A phenylalanine on a helix, with leucines nearby and an arginine one turn along, is the most distinctive residue of this site on polyhydroxyalkanoic acid synthase from Pseudomonadota. The target sequence may represent just one domain of the protein, and the binder is a nanobody (VHH).

Target: MSKIHLQRPHALGAAGAREAVQRVADEMREKYGLACDWNGDVLSFSRAGVSGTLAVGESDIVLDAELGMLLSAFRPRIEEQLQKNFDHYFS

Starting nanobody: ELQLVESGGGLVQAGGSLTVSCAASGFTSSIYAMGWSRQAPGKERELVAAILSDGRIYYADTVKGRFTISRDNAKNTLYLQMNSLKPEDTAMYYCAAILAGDSLDGLDIFRYWGQGTQVTVSG

Predicted complex (target, then binder):
Amino acid sequence: MSKIHLQRPHALGAAGAREAVQRVADEMREKYGLACDWNGDVLSFSRAGVSGTLAVGESDIVLDAELGMLLSAFRPRIEEQLQKNFDHYFS
Amino acid sequence: ELQLVESGGGLVQAGGSLTVSCAASGFTSSIYAMGWSRQAPGKERELVAAILSDGRIYYADTVKGRFTISRDNAKNTLYLQMNSLKPEDTAMYYCAAILAGDSLDGLDIFRYWGQGTQVTVSG
Repeated sequence: MSKIHLQRPHALGAAGAREAVQRVADEMREKYGLACDWNGDVLSFSRAGVSGTLAVGESDIVLDAELGMLLSAFRPRIEEQLQKNFDHYFS
Repeated sequence: ELQLVESGGGLVQAGGSLTVSCAASGFTSSIYAMGWSRQAPGKERELVAAILSDGRIYYADTVKGRFTISRDNAKNTLYLQMNSLKPEDTAMYYCAAILAGDSLDGLDIFRYWGQGTQVTVSG
């Protein structure tokens, strides 16, 4: 089991960042079948083999994810892809 | 381009066994991982088993102890031996792969998919 913790700054403000995270959630639901639910400014996401949260702050985004056995084998590649996705949606 | 062709599906009685195969072609030695997913009507696609190039193997809890994944690197062929089959195992079984140089697209580990082979388990 592996965990991913990523923190990225943004300059969108909390409302703007929340809109960006909602677009990410919609794409991940449609493309990967992730179940996504908001609790305040924290998006919870899950499916078999992965779960976690994406917390939206005024000036940063904090991702915490827990990977099952299979995805743990791909953790470095998953982290690299997450960094690229953050650059795309939050820069 | 990598092509994946499944075969070996069919009708089998509950308690029986069946092996499905997946021939990989269109490239050679750079496969990072291969696996089997299945989708039953009205259900989401489920990853059943995977094997990585370093030999690590994953099984879904629903098939542990009954299914065995293996790979013949000389023939570029992936196998799934299914024993003690149940009606719940009825599904289209898809072979999947990702090459060592491929980028991931979010959490979608596999980039290449076959057309599928139907496995039907009658009770």

All structures and effects on binding here are computed rather than measured, with each verdict resting on how a structure prediction model rates the interface. Residues are numbered sequentially along each chain, without an antibody scheme, and both chains happen to have a Tyr32. Each round compares a variant with the current lead, the best design so far. At first that is the starting nanobody, which the model cannot place reliably on the target.

## Round 1

Q: What does the double substitution L99W/L104K in the binder's CDR3 do?

A: The variant is predicted to bind worse and is set aside. One leucine becomes a bulky aromatic residue and the other a positively charged one. Neither design has a dependable pose, so contacts cannot explain the result or show which substitution is responsible.

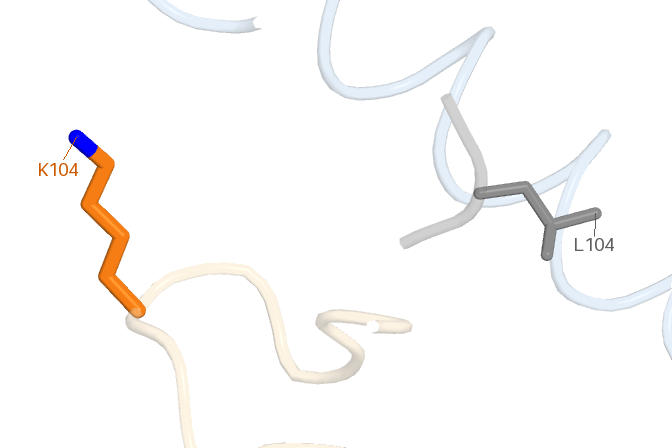
Close-up of L104K with the old binder laid onto the new pose, the old side chain gray and the new one orange; target residues, blue in other close-ups, are too distant to be drawn. Here and below, any dashes link polar atoms that lie close in one sampled model; a bond that most other predictions lack is treated as absent in the text.

## Round 2

Q: How does Y58R, in CDR2, compare with the starting nanobody?

A: It is predicted to bind better and becomes the current lead. The complex now has a credible pose, in which binder Arg58 rests against target Leu70. Arginine's long hydrocarbon stem may suit that leucine while its charged tip stays in water, though there is no reliable placement of Tyr58 for comparison.

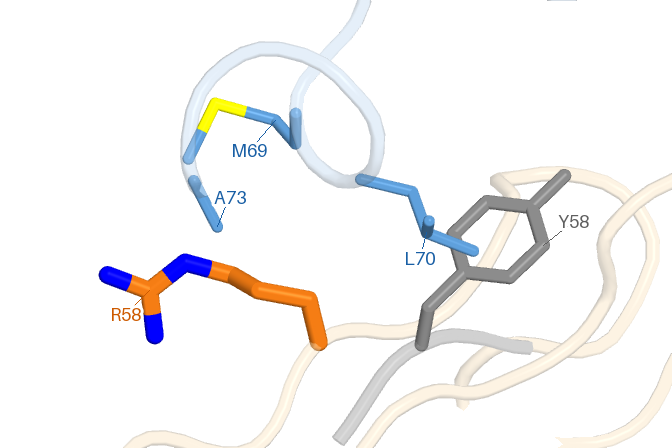
Y58R with target Met69, Leu70 and Ala73.

## Round 3

Q: G106L puts a side chain on a CDR3 glycine. What follows?

A: The modelled interaction gets stronger, and G106L is carried forward. Gly106 only grazes target Tyr32, whereas Leu106 makes a backbone hydrogen bond to it and packs against target Tyr32, Gln81 and Leu82. Next door, binder Asp105 gains a salt bridge to target Lys31, along with a hydrogen bond and packing with target Tyr32. The leucine probably both fills space between the helices and steadies the loop.

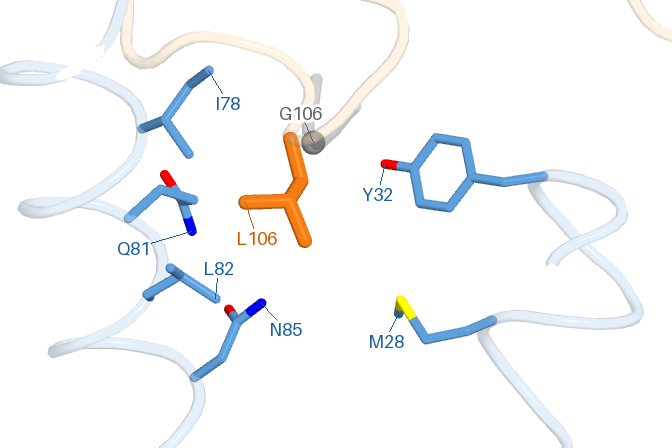
G106L among target Met28, Tyr32, Ile78, Gln81, Leu82 and Asn85.

## Round 4

Q: What is the effect of reversing a CDR3 charge with D102R?

A: The variant is expected to be a far weaker binder, so Asp102 stays. In the current lead it forms a backbone hydrogen bond with target Arg77, but with Arg102 the model loses confidence in the pose. Repulsion between the arginines is a plausible cause.

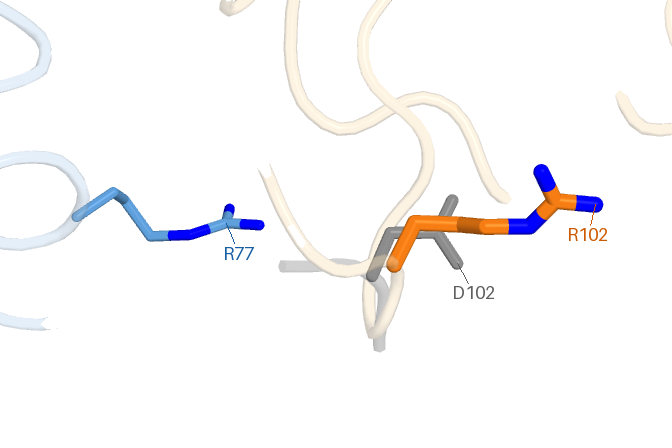
D102R beside target Arg77.

## Round 5

Q: How does the binder fare with A50M in CDR2?

A: It is far inferior by the score and is dropped. Binder Ala50 sits against target Phe74, while the methionine variant has no trustworthy placement. The space beside the ring may fit a methyl group and little more.

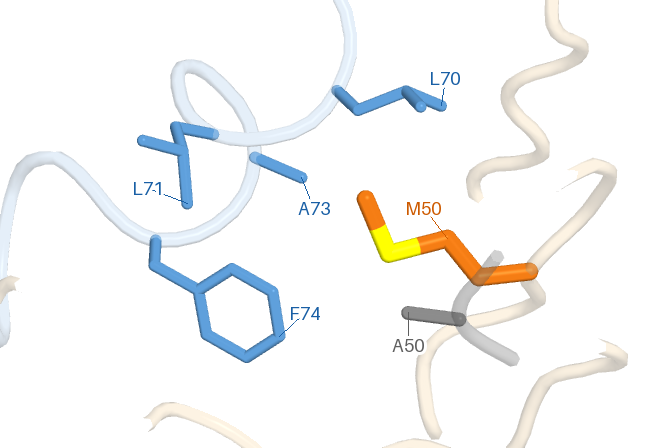
A50M with target Leu70, Leu71, Ala73 and Phe74.

## Round 6

Q: What happens with A33M in CDR1?

A: Predicted binding is much weaker, and the current lead stands. Binder Ala33 also touches target Phe74, and replacing it with methionine leaves the pose uncertain. The longer side chain, although hydrophobic, probably crowds the ring.

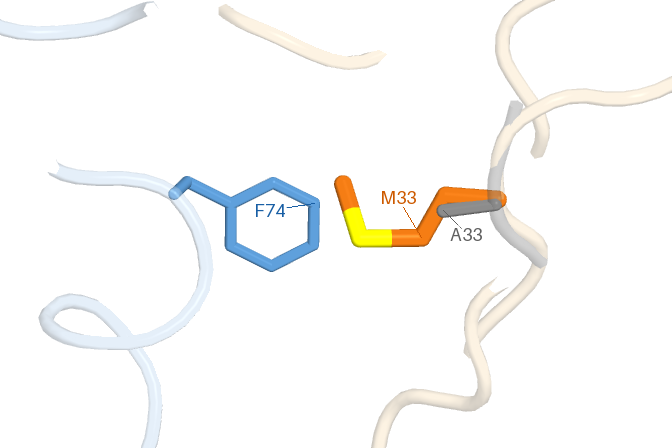
A33M near target Phe74, with the variant laid onto the earlier design's pose.

## Round 7

Q: I109W brings an aromatic side chain into CDR3. How does it rank?

A: It is predicted to bind far worse and is not kept. Binder Ile109 lies on a hydrophobic patch formed by target Leu71, Phe74 and Ile78. With tryptophan no convincing complex emerges, which suggests that its broad, rigid rings cannot fit where the isoleucine does.

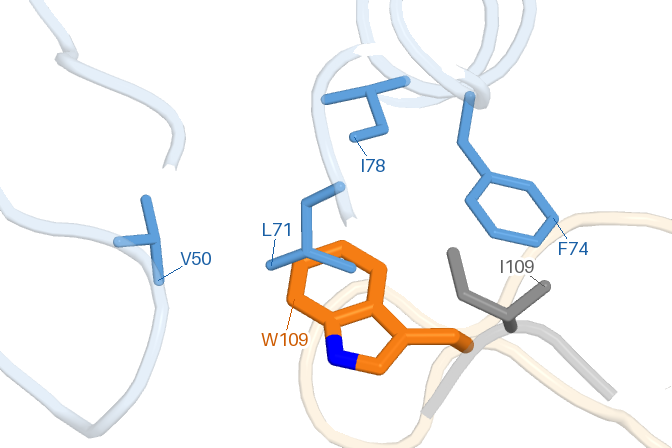
I109W with target Val50, Leu71, Phe74 and Ile78.

## Round 8

Q: What comes of pairing I98L/L107H in CDR3?

A: The modelled interaction gets weaker, and neither substitution is retained. Binder Ile98 has no consistent target contact, and Leu98 only brushes target Arg77. Leu107 packs against target Tyr32 and Val50 and has a backbone hydrogen bond to target Arg47. His107 instead lies against target Lys31 and Tyr32, hydrogen bonding to the backbone of Lys31.

Elsewhere, binder Leu104 and Phe110 reach target Phe74, and binder Leu106 reaches target Ile78. However, binder Leu52 leaves Phe74, and binder Asp105 loses its salt bridge and hydrogen bond. The polar histidine may be shifting the loop, but its effect cannot be separated from that of I98L.

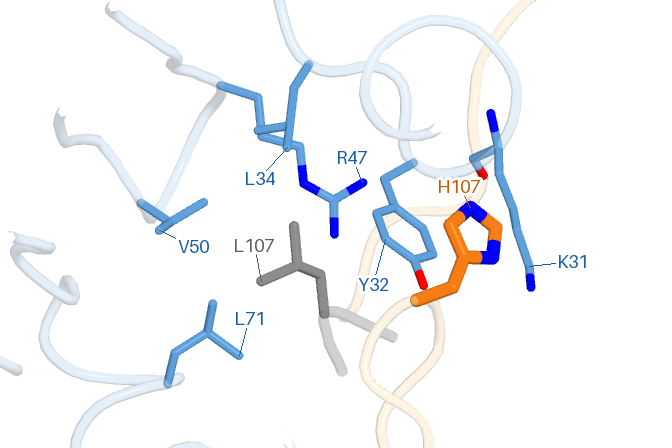
L107H with target Lys31, Tyr32, Leu34, Arg47, Val50 and Leu71.

## Round 9

Q: What does L107I, an exchange of isomers in CDR3, do?

A: This variant is predicted to bind more weakly, so Leu107 remains. Ile107 keeps target Tyr32 and meets Met28, but gives up Val50 and the backbone bond to Arg47. That target arginine now forms a salt bridge with binder Glu44 and a backbone hydrogen bond with binder Arg45.

Binder Leu106 gains target Ile78 but loses its hydrogen bond to target Tyr32, and binder Asp105 loses its salt bridge and its packing on that tyrosine. Branching closer to the backbone may disturb how this stretch of loop sits.

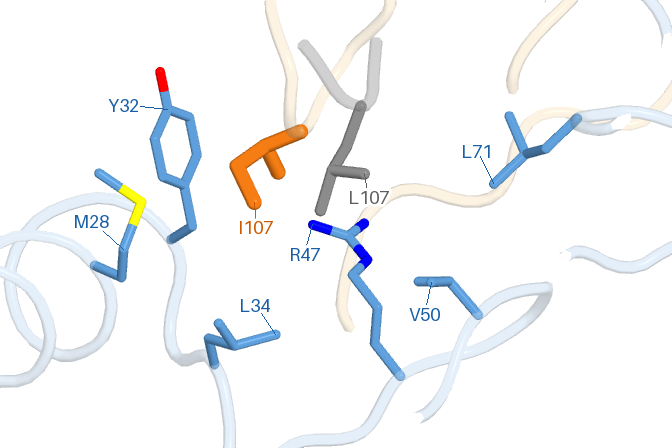
L107I with target Met28, Tyr32, Leu34, Arg47, Val50 and Leu71.

## Round 10

Q: How does L52I/I109L, spanning CDR2 and CDR3, perform?

A: By the score it is far inferior, and both substitutions are discarded. In the current lead, Leu52 contacts target Ala73 and Phe74, while Ile109 contacts target Leu71, Phe74 and Ile78. The variant cannot be placed with confidence. Since size and hydrophobicity hardly change, shape probably matters at one or both positions.

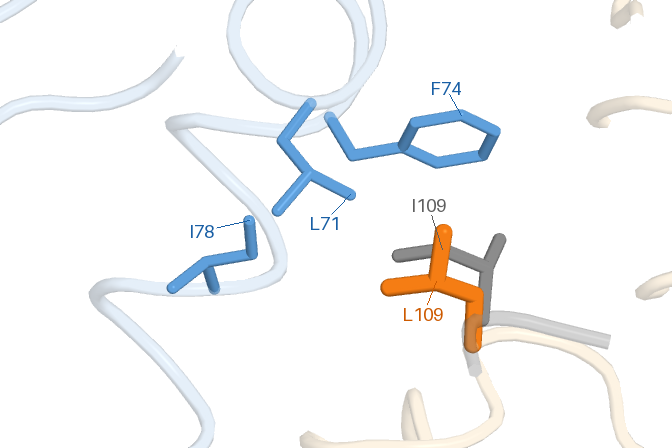
I109L with target Leu71, Phe74 and Ile78.

## Round 11

Q: A33E introduces an acid into CDR1. What is the result?

A: A much weaker binder is expected, and Ala33 is kept. The alanine's contact with target Phe74 gives way to an unreliable pose. Burying a charge against the ring would be costly, but uncharged methionine also fares badly here, so size is the likelier common cause.

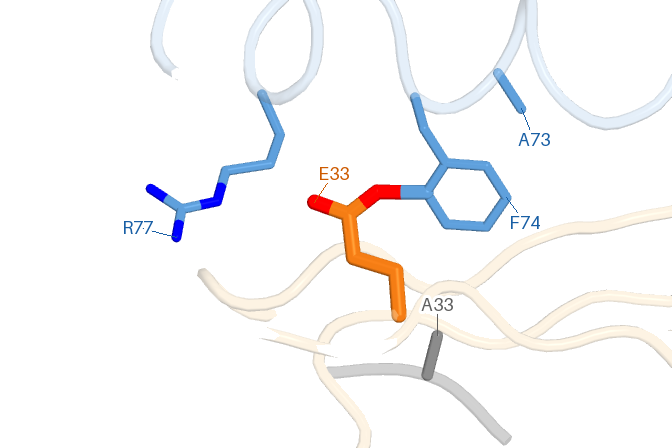
A33E with target Ala73, Phe74 and Arg77.

## Round 12

Q: What happens when A50F places an aromatic ring in CDR2?

A: The modelled interaction gets much weaker, leaving the current lead unchanged. Phe50 keeps the alanine's contact with target Phe74 and adds Leu70 and Ala73, while binder Leu107 gains target Leu34. Yet binder Leu52 loses target Ala73, binder Arg58 loses target Leu70, and binder Leu106 loses its backbone bond to target Tyr32. As with methionine, the bulk seems to disrupt the fit, even though this residue itself touches more of the target.

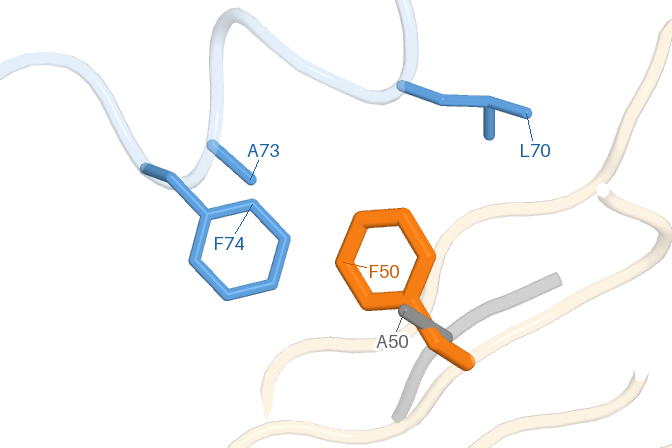
A50F with target Leu70, Ala73 and Phe74.

## Round 13

Q: How does the CDR3 pair A100R/D108L compare?

A: It is predicted to bind more tightly, and both substitutions join the current lead. Ala100 has only a glancing contact with target Arg77, and Arg100 has no persistent partner on the target. Leu108 packs against target Tyr32 as Asp108 does, but cannot make the aspartate's salt bridge to target Arg47.

The backbone hydrogen bond with that arginine passes from binder Leu107 to framework Arg45. Binder Arg58 gains target Met69, and binder Leu52 loses target Ala73. A hydrophobic neighbor may suit the tyrosine, though this round cannot assign the credit to either substitution.

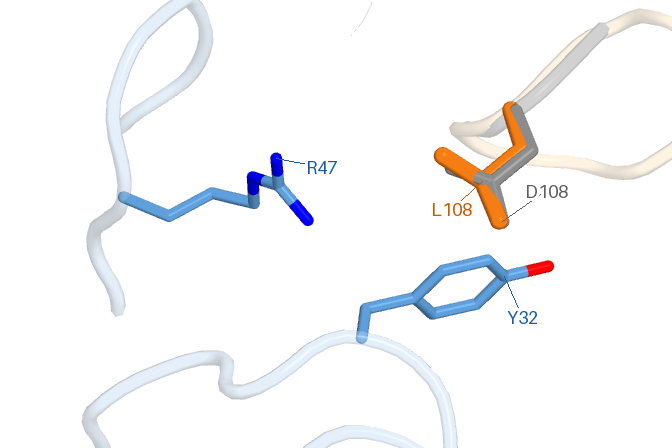
D108L with target Tyr32 and Arg47.

## Round 14

Q: What is the effect of L104I in CDR3?

A: The variant is superior by the score and takes over as the current lead. Leucine and isoleucine both lie against target Arg77, Ile78 and Gln81, so the contacts do not explain the gain. Isoleucine may simply match this helical surface more closely.

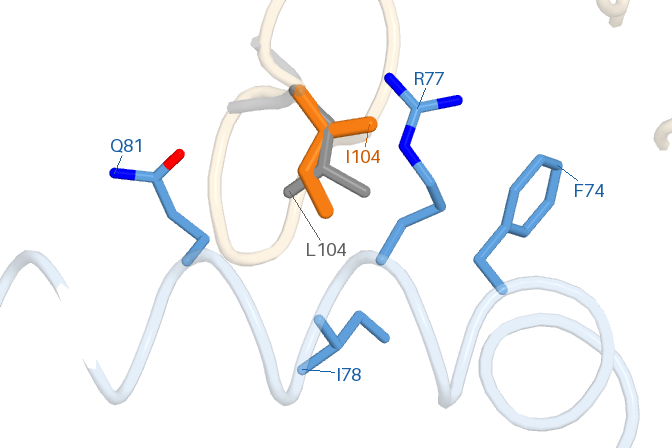
L104I with target Phe74, Arg77, Ile78 and Gln81.

## Round 15

Q: Y32S/I104T puts small polar residues in the binder's CDR1 and CDR3. How does it fare?

A: It is predicted to bind far more weakly and is set aside. In the current lead, binder Tyr32 touches target Phe74, and binder Ile104 covers target Arg77, Ile78 and Gln81. The variant has no well-defined pose. Loss of nonpolar surface is a reasonable explanation, at either position or both.

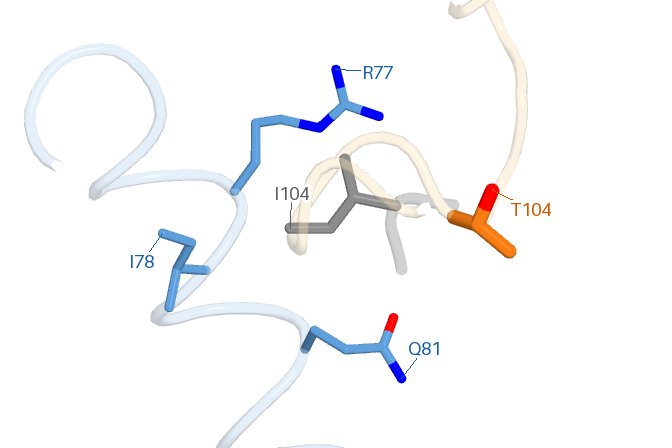
I104T with target Arg77, Ile78 and Gln81, the variant laid onto the earlier design's pose.

## Round 16

Q: What does R58K do in CDR2?

A: Predicted binding is about the same, and Arg58 stays. The arginine contacts target Met69, Leu70 and Ala73, and lysine keeps all but Met69. Either long, positively charged side chain appears able to serve here.

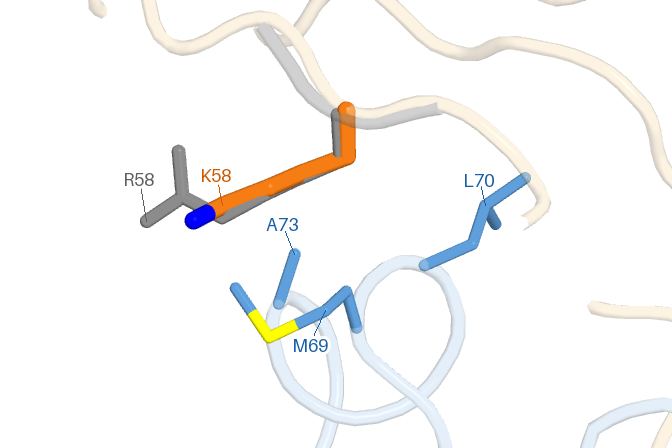
R58K with target Met69, Leu70 and Ala73.

## Round 17

Q: How does D102Q, which removes a CDR3 charge, rank?

A: It is roughly level by the score, so the current lead keeps Asp102. Glutamine preserves the backbone hydrogen bond with target Arg77. Taken with D102R, this suggests that a negative charge is dispensable here, while a large positive side chain is poorly tolerated.

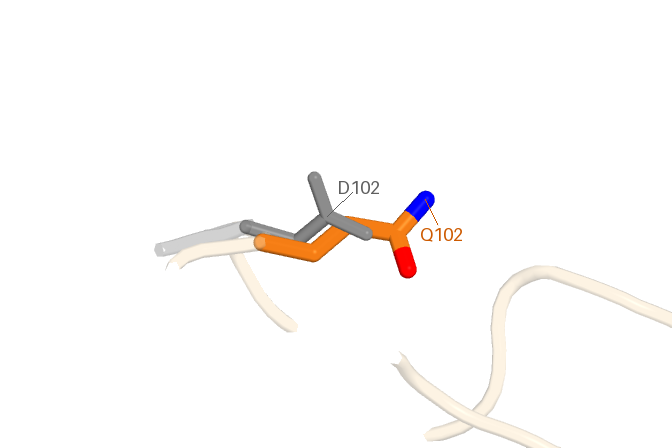
Close-up of D102Q, with no target residue near enough to be drawn.

## Round 18

Q: What follows from L108T in CDR3?

A: The variant is expected to be a weaker binder, and Leu108 is retained. Both side chains touch target Tyr32, and the contact that disappears is elsewhere, between binder Arg58 and target Met69. The local contacts leave the result unexplained, though the smaller, more polar threonine may cover the tyrosine less well.

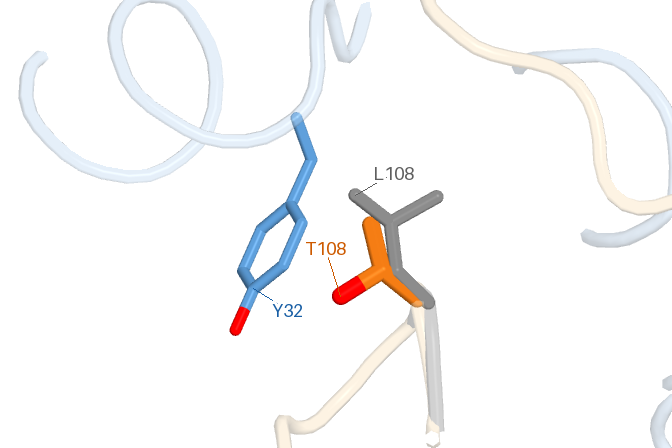
L108T beside target Tyr32.

## Round 19

Q: How does the binder respond to L52E in CDR2?

A: The modelled interaction becomes far weaker, and the substitution is dropped. Binder Leu52 rests on target Phe74, whereas the glutamate variant cannot be reliably positioned. A carboxylate is probably a poor replacement for a hydrophobic group against the ring.

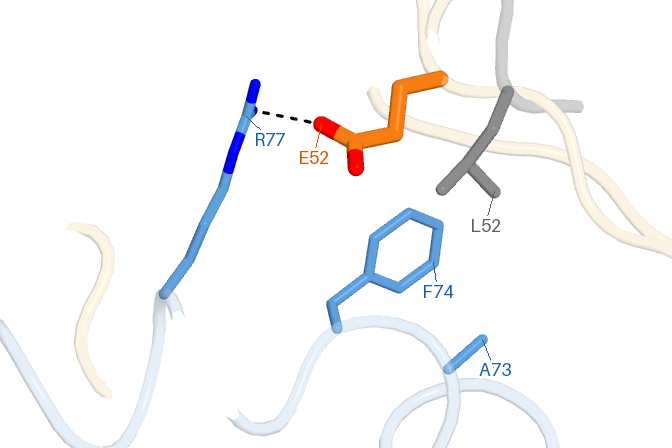
L52E with target Ala73, Phe74 and Arg77.

## The best design

The best of the series carries Y58R/A100R/L104I/G106L/D108L. It is predicted to bind far better than the starting nanobody, and its interface is modelled with confidence.

Final nanobody: ELQLVESGGGLVQAGGSLTVSCAASGFTSSIYAMGWSRQAPGKERELVAAILSDGRIRYADTVKGRFTISRDNAKNTLYLQMNSLKPEDTAMYYCAAILRGDSIDLLLIFRYWGQGTQVTVSG

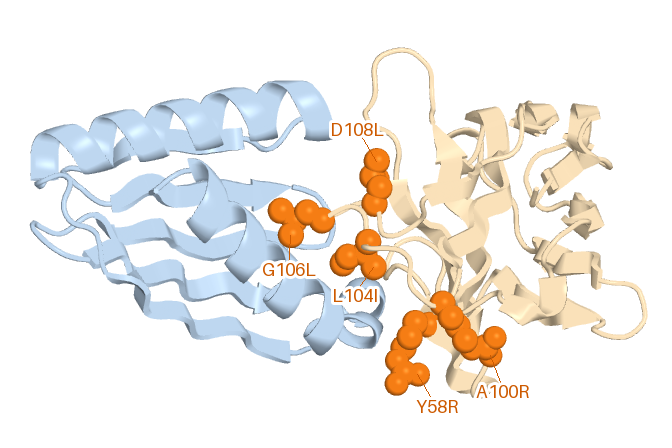
The whole final complex, with the target pale blue, the binder pale orange and the side chains that differ from the start as orange spheres.

## What this target wants from a binder

The predictions favor a close hydrophobic fit around target Phe74, supplied by binder Tyr32, Ala33, Ala50, Leu52 and Ile109. Positions 33 and 50 do best as alanine, with leucine at 52 and isoleucine at 109. Nearby, framework Leu47 meets target Leu70, as does a long basic side chain at binder position 58, where arginine and lysine both serve.

They also favor a CDR3 that gathers around target Tyr32. Leucines at binder positions 106, 107 and 108 pack against it, while Asp105 hydrogen bonds to it and pairs with target Lys31. Isoleucine is preferred at binder position 104, against target Arg77, Ile78 and Gln81, and either aspartate or glutamine at 102 maintains the backbone bond with Arg77.

In the binder, the predictions argue against larger side chains at 33 and 50, tryptophan at 109, glutamate at 52, arginine at 102 and threonine at 108. They also caution against treating leucine and isoleucine as interchangeable, since the same substitution strengthens the modelled interaction at 104 and weakens it at 107.